Scientist: The target is the UPF0102 protein LBMAG36_08470, from the Bacteroidota/Chlorobiota group, and the binder is a 91-residue minibinder.

Target sequence: MENNRDIGYKAEKIASDFLESLGYSIIQKNFHFGKYGEIDIICDDNNTLVFVEVKYRNTSNYGTPESSITQKKIKTLRRAAEGFLYIRKISDKECRFDVIAIDFADGAQCIRHLKCAF

Starting binder: MSAAERAREILREFIGDLDPEARRLIERLLERPRVLERFERHLDKPPKIVPVGRDPDSGERFYVLYFEGENEAVAVLLSPEEARIVERSPR

Co-folded model of the target and the binder:
């Protein structure tokens, strides 16, 4: 029986493969800033640093996942991104936060990419 | 005309010059109305298709077919294995 951790790893690989197909360069996956936050994917899009949250829906019968991201989650993601910039000594770089939502429809894996989601 | 039928027409024109492998995978999408409906708001531009790797066991290529909007893209992973499962009446 699959568990949520195995499903999450598959979704992150799908998201990273999709981003690479668009020409993004993957910098790091599963970045943790201590116990204060984590970022699923960090990548570069034409010299813009992109912090990506990957969401997976196992069912398609309720509201949109991109509209359900909480202010608490947003703060956590921003904190982790600031930590990444600090650790890597990055300054004066364009940054943005994207969401990739993945679900299944008619036996196919469907992907929705929201640029500048917050 | 429904969003799914509009998407079908676009995809039928799009596949004319594709590799036979990619064409076959997209043709299977034409029978998946819930996937086609996902493209509803993104039909103003032609779609794009890119290879994204190979199945290590079979050597067959995976593709991503996607439609881009202003700040959003909607895509589907085209996998030879998933396509074969659907064709065999997956329930």
């Amino acid at each position: 029986m699959e568990n949520n951790r195995d499903i999450g790893y598959k979704a992150e690989k799908i998201a990273s493969d999709f981003l690479e197909s668009l020409g993004y360069s993957i910098i790091q996956k599963n970045f943790h800033f201590g116990k204060y936050g984590e970022i699923d994917i960090i990548c570069d899009d034409n010299n813009t640093l992109v912090f990506v949250e990957v969401k997976y829906r196992n069912t398609s019968n309720y509201g949109t996942p991109e509209s359900s991201i909480t202010q608490k989650k947003i703060k956590t993601l921003r904190r982790a991104a600031e930590g990444f910039l600090y650790i890597r000594k990055i300054s004066d770089k364009e940054c943005r936060f994207d969401v990739i939502a993945i679900d299944f429809a008619d036996g196919a894996q469907c992907i929705r990419h929201l640029k500048c989601a917050f | 005309m429904s969003a799914a039928e509009r998407a079908r027409e676009i995809l039928r024109e799009f596949i004319g010059d594709l590799d036979p492998e990619a064409r076959r995978l997209i043709e299977r999408l034409l029978e998946r109305p819930r996937v086609l409906e996902r493209f509803e708001r993104h039909l103003d531009k032609p779609p794009k298709i890119v290879p994204v790797g190979r199945d290590p066991d079979s050597g067959e290529r995976f593709y991503v077919l996607y439609f881009e909007g202003e700040n959003e893209a909607v895509a589907v992973l085209l996998s030879p294995e998933e396509a074969r499962i659907v064709e065999r009446s997956p329930r």

Where does the binder sit?

Colleague: Along the target's strand from Q109 to H113, the loop around D106, and the helix carrying F18, S21 and L22. All structures and outcomes here are model predictions, so experiments might disagree. Each round alters the template, meaning the best design so far, and is compared with it.

Scientist: Is the R34E variant going to bind the target worse?

Colleague: Yes, far worse, by prediction. R34, in the binder's third helix, lies against the target's D106, forming a salt bridge and a hydrogen bond from its own backbone. With glutamate there is no reliable pose, plausibly because two negative charges would meet.

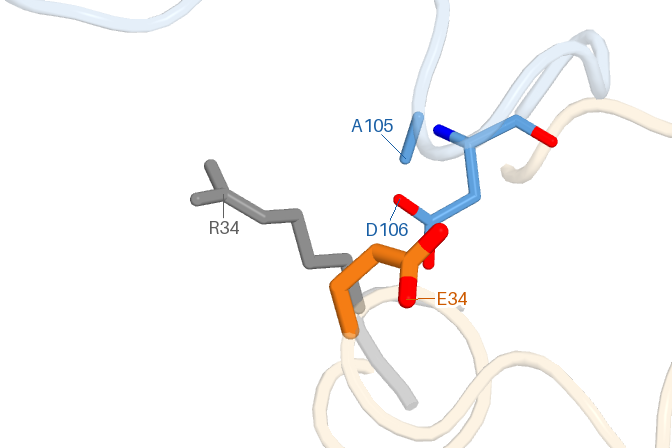
R34E overlaid on the template's pose near the target's A105 and D106, with the old side chain gray, the new one orange and target residues blue. These views use one predicted model apiece and draw its polar contacts as dashes; the text goes by what most predictions agree on, which may be fewer bonds.

Scientist: Tell me if A73I compromises binding.

Colleague: It doesn't; it strengthens predicted binding. In the binder's third strand, A73 offers only a backbone hydrogen bond to the target's H113. Isoleucine keeps that and reaches the target's F18 and L22, probably filling hydrophobic space that alanine leaves open. A close approach between the binder's R38 and the target's similarly charged R57 also disappears. A73I joins the template.

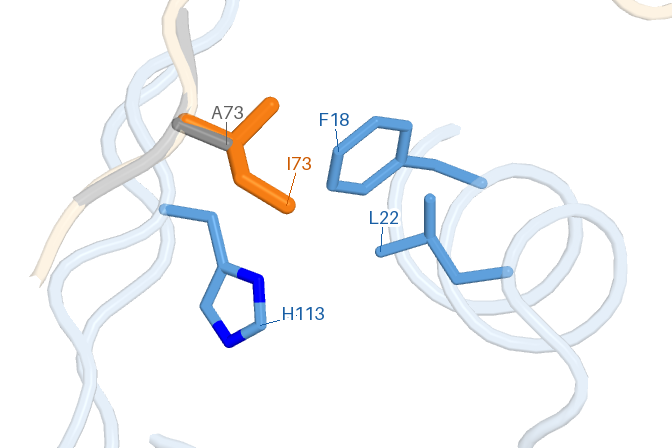
A73I with the target's F18, L22 and H113.

Scientist: Should I expect H42I with V50L to leave binding intact, or change it?

Colleague: Expect a change, much for the worse. The binder's loop residue H42 has no consistent target contact, while V50, in its first strand, rests on the target's S21. The variant cannot be placed with confidence. Leucine may be too bulky there, but the two substitutions aren't separated.

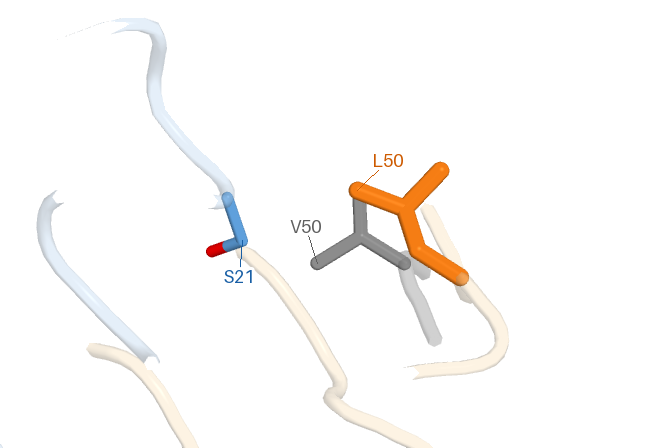
V50L overlaid on the template's pose beside the target's S21.

Scientist: Is the variant with R32Y and V74E going to bind worse?

Colleague: Yes, much worse in the prediction. The binder's loop residue R32 lies against the target's D106 and hydrogen-bonds to its backbone. V74, in the third strand, only grazes the target's I111 and R112. No dependable pose emerges afterward. Glutamate suits strands less well than valine, though either substitution could be responsible.

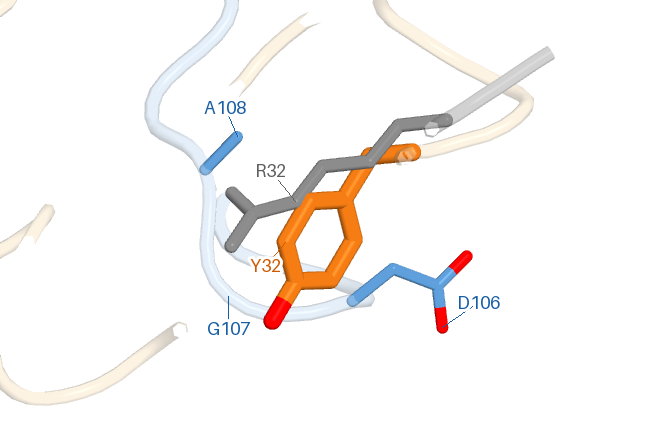
R32Y with the target's D106, G107 and A108.

Scientist: Tell me if Y66R with E72K compromises binding.

Colleague: Yes, predicted binding is badly compromised. Y66, in the binder's second strand, covers the target's L22. E72, in the third, forms a salt bridge with the target's R112 and touches its L114. The variant has no convincing placement, perhaps because one new positive charge faces a hydrophobic residue and the other an arginine.

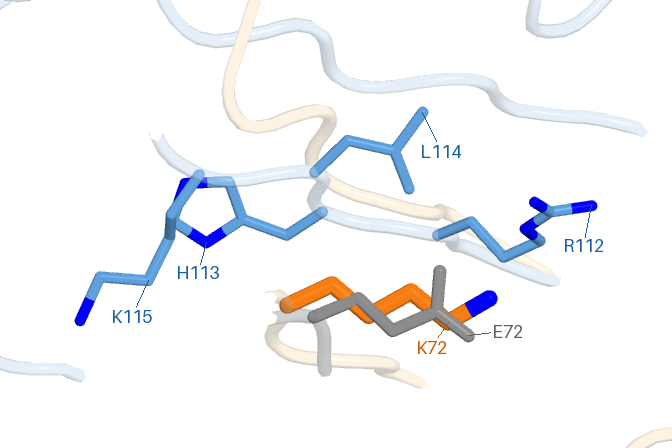
E72K overlaid on the template's pose near the target's R112, H113, L114 and K115.

Scientist: Would R34S with V86A leave binding intact, or change it?

Colleague: Change it, with a large predicted loss. In this template the binder's R34 contacts the target's D106 and hydrogen-bonds to the backbone of its S60. V86, in the binder's fourth helix, sits against the target's G107. Both replacements are shorter and may give up these contacts, but the pose is too uncertain to tell.

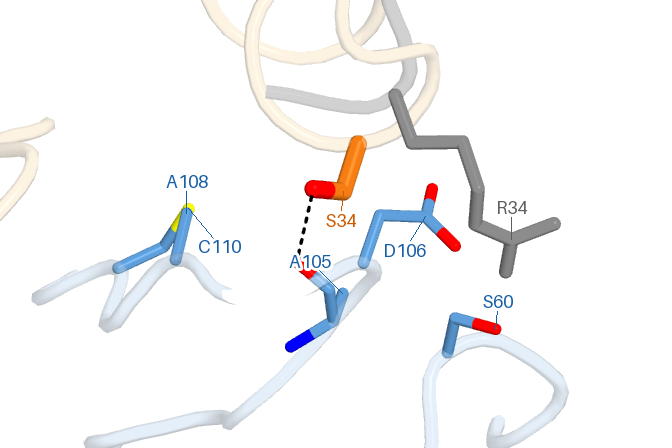
R34S with the target's S60, A105, D106, A108 and C110.

Scientist: Is the R32T variant going to bind worse?

Colleague: Yes, it is computed to be far worse. The binder's arginine leans on the target's D106 and bonds to its backbone, whereas threonine yields no trustworthy pose. A short side chain that branches next to the backbone may suit this binder loop poorly.

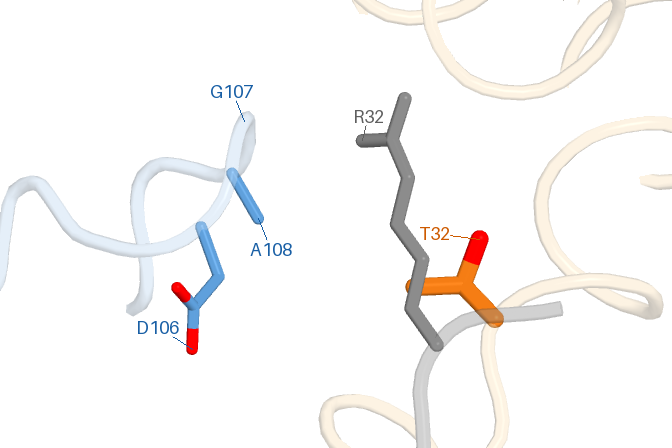
R32T with the target's D106, G107 and A108.

Scientist: Tell me if R38N compromises binding.

Colleague: Yes, severely, according to the prediction. From the binder's third helix, R38 forms a salt bridge with the target's D103 and lies against its Y62 and C110. Asparagine has neither the charge nor the reach, which probably explains why the binder finds no clear position.

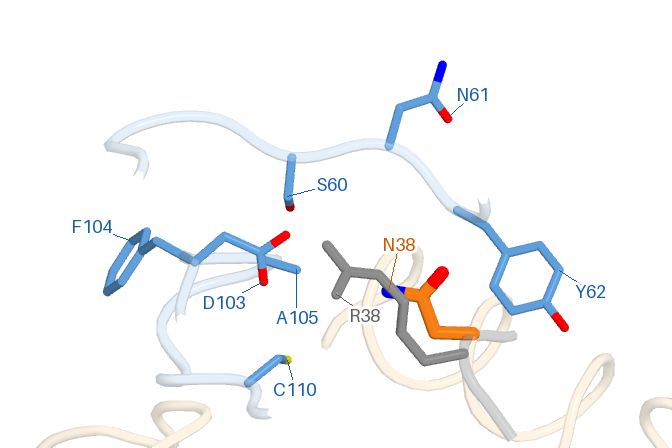
R38N overlaid on the template's pose among target residues including Y62, D103 and C110.

Scientist: Should I expect L77K to leave binding intact, or change it?

Colleague: Expect it to change sharply for the worse. The binder's L77, in the third strand, pairs its backbone with the target's Q109, and its side chain meets that residue and the target's I14. Lysine leaves the pose unresolved. It could make the same backbone bond, so putting a charge into nonpolar packing is the likelier problem.

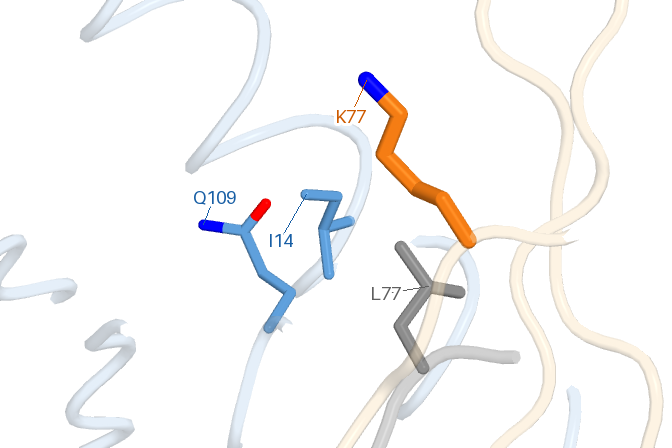
L77K overlaid on the template's pose near the target's I14 and Q109.

Scientist: Is E72K on its own going to make binding worse?

Colleague: Yes, far worse, as modelled. The binder's glutamate pairs with the target's R112 and touches its L114, while lysine gives no credible pose, presumably because attraction becomes repulsion. This substitution is damaging enough alone, so the effect of Y66R in the earlier pair remains unknown.

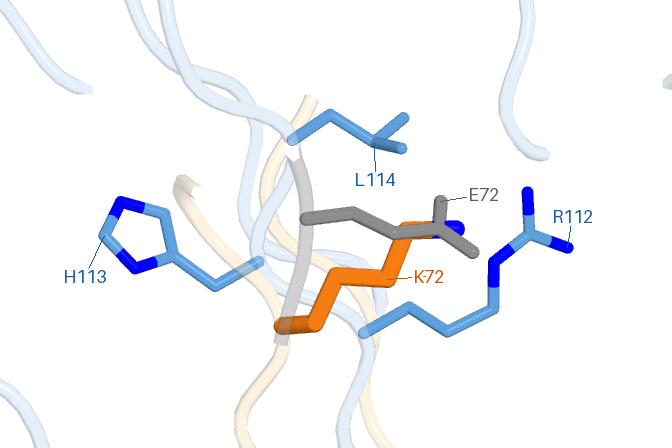
E72K overlaid on the template's pose near the target's R112, H113 and L114.

Scientist: Tell me if F62R with V64I compromises binding.

Colleague: It doesn't; computed binding improves. Both are in the binder's second strand. F62 has no lasting target contact, but arginine there reaches the target's Y9. The binder's V64 already meets the target's F18, and isoleucine keeps that contact with an extra carbon that may fit more snugly. Neither can take the credit alone, and both enter the template.

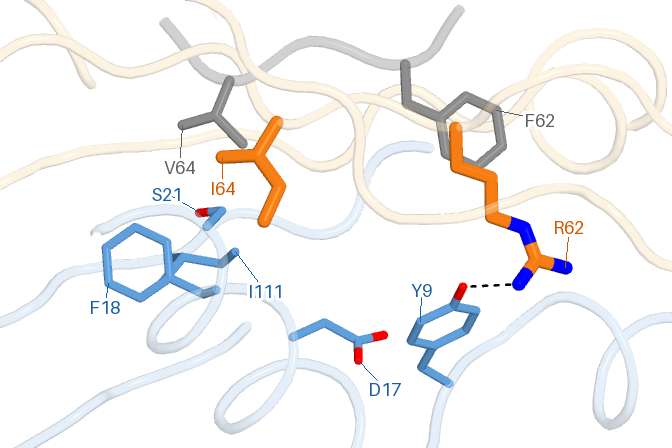
V64I and F62R with the target's Y9, D17, F18, S21 and I111.

Scientist: Would L25F with P33L leave binding intact, or change it?

Colleague: Change it, greatly for the worse in the model. L25, in the binder's second helix, makes no regular target contact, and P33, in its third, just brushes the target's D106. The variant has no reliable placement, which these contacts don't explain. The binder's own shape may be disturbed.

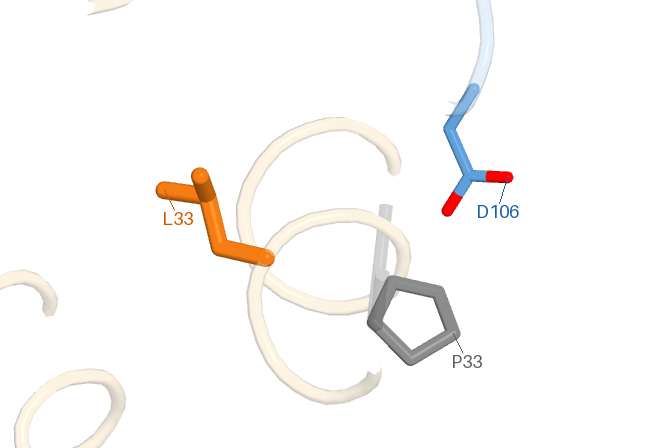
P33L overlaid on the template's pose beside the target's D106.

Scientist: Is the variant with R38N and I73R going to bind worse?

Colleague: Yes, predicted binding is much weaker. The binder's R38 bridges to the target's D103, and its I73 nestles against the target's F18 and L22. With both replaced, no pose is dependable. Arginine seems ill suited to that hydrophobic patch, but R38N is harmful alone, so this round can't establish the cost of I73R.

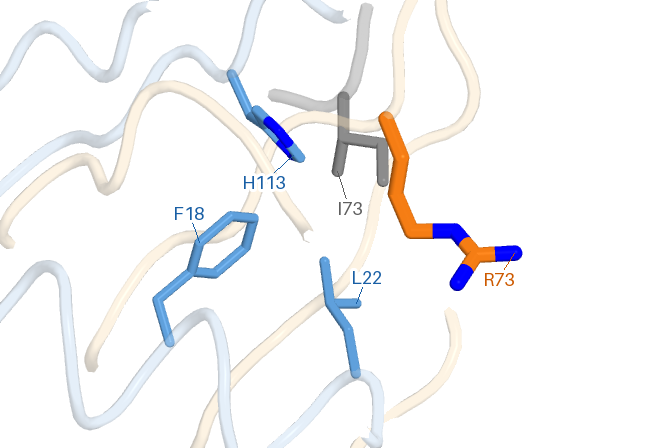
I73R overlaid on the template's pose near the target's F18, L22 and H113.

Scientist: Tell me if P33L with V74I compromises binding.

Colleague: Yes, modelled binding suffers heavily. Binder position 33 loses its light touch on the target's D106, while isoleucine at 74 skims the target's I111 and R112 as valine does. The whole binder shifts: its R34 and V35 stop packing against the target's D106 and C110, and its R38 loses the bridge to the target's D103. Its V52 now meets the target's S21, and its R62 gains a salt bridge with the target's D17 but nears the target's positive K13. P33L appears in two poor variants, which casts suspicion on it without isolating it.

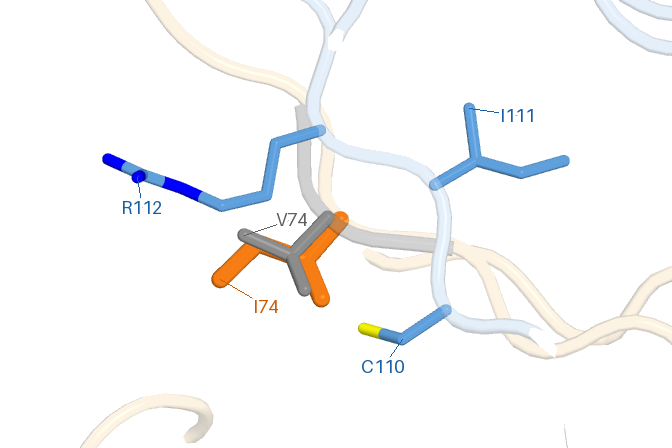
V74I with the target's C110, I111 and R112.

Scientist: Should I expect N71T to leave binding intact, or change it?

Colleague: Expect a large change for the worse. N71, in the loop before the binder's third strand, shares a backbone hydrogen bond with the target's K115. With threonine the pose is uncertain. A backbone bond alone doesn't explain that, though asparagine can adopt turn shapes that threonine finds difficult.

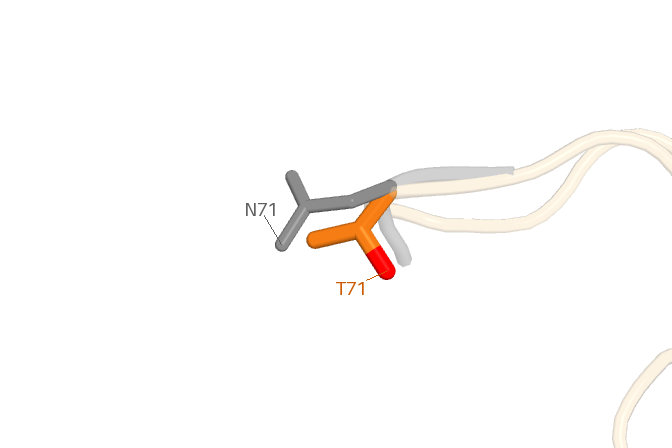
N71T, with no target residue near enough to draw.

Scientist: On the current template, is R34E going to make binding worse?

Colleague: Yes, again far worse by prediction. The binder's R34 lies against the target's D106, with a backbone hydrogen bond to it. This time the glutamate can be placed, and it sits close to that same aspartate, supporting the idea of charge repulsion.

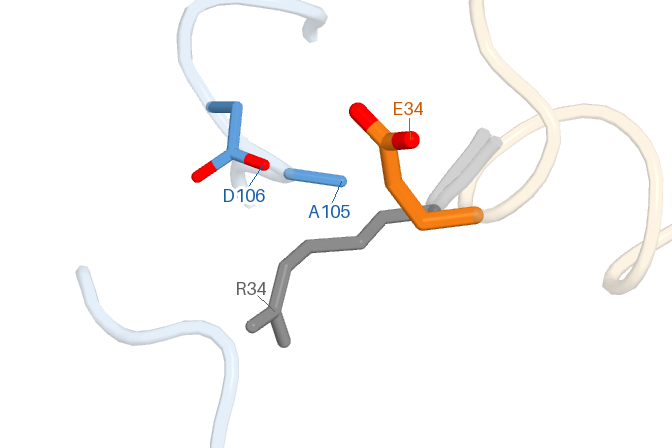
R34E with the target's A105 and D106.

Scientist: Tell me if A75S with L77Y compromises binding.

Colleague: Yes, predicted binding falls steeply. Both sit in the binder's third strand. A75 nestles against the target's F18 and I111, pairing backbones with I111, while L77 touches the target's Y9 and Q109, pairing backbones with Q109. The variant settles into no clear pose. Serine may be too polar for its hydrophobic neighbours, or tyrosine too bulky, but this round can't separate them.

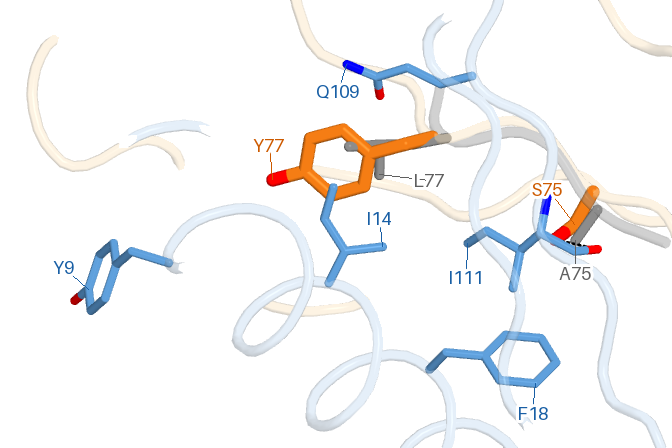
L77Y and A75S with the target's Y9, I14, F18, Q109 and I111.

Scientist: Should I expect R32L to leave binding intact, or change it?

Colleague: Expect it to change for the better. The binder's R32 presses against the target's D106 and bonds to its backbone, whereas leucine makes only glancing contact, so the contacts don't explain the gain. That hydrogen bond appears dispensable, and leucine may suit the local backbone better than threonine does. R32L goes into the template.

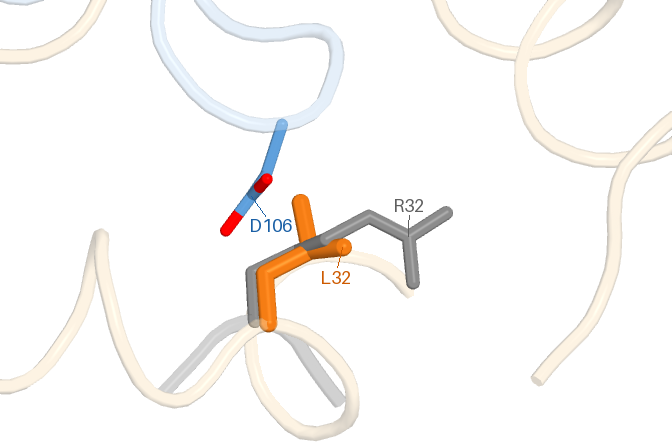
R32L with the target's D106.

Scientist: Which design comes out best overall?

Colleague: The one carrying R32L, F62R, V64I and A73I. It is predicted to bind far better than the start, with a confidently modelled interface.

Its sequence is: MSAAERAREILREFIGDLDPEARRLIERLLELPRVLERFERHLDKPPKIVPVGRDPDSGERRYILYFEGENEIVAVLLSPEEARIVERSPR

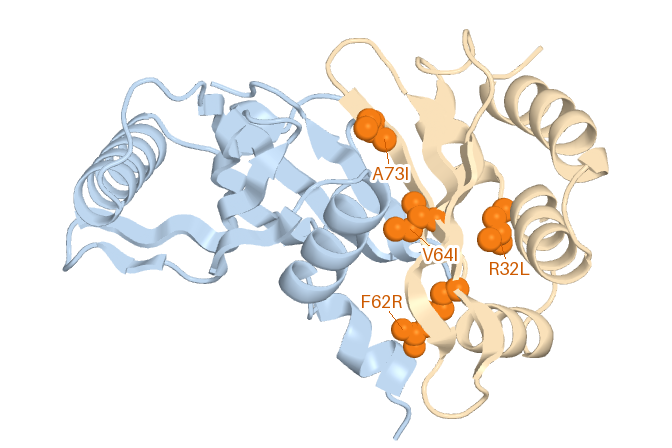
The whole final complex, with the target pale blue, the binder pale orange and side chains that differ from the start as orange spheres.

Scientist: So what does this target want from a binder?

Colleague: The predictions favor backbone pairing, with binder positions 71, 73, 75 and 77 bonded to the target's K115, H113, I111 and Q109. Beside that, they favor hydrophobic cover for the target's F18 and L22, supplied by the binder's I64, Y66, I73 and A75, with the clearest evidence for isoleucine at 73. Charges should be complementary: the binder's E72 by the target's R112, and its R38 and R34 by the target's D103 and D106. In the binder's loops, they prefer leucine at 32 and asparagine at 71.

They argue against reversing the charge at binder positions 34 or 72, shortening R38 to asparagine, and placing lysine at 77 or threonine at 32 or 71. Keeping the binder's P33, V50 and A75 also looks prudent, although that rests only on paired substitutions.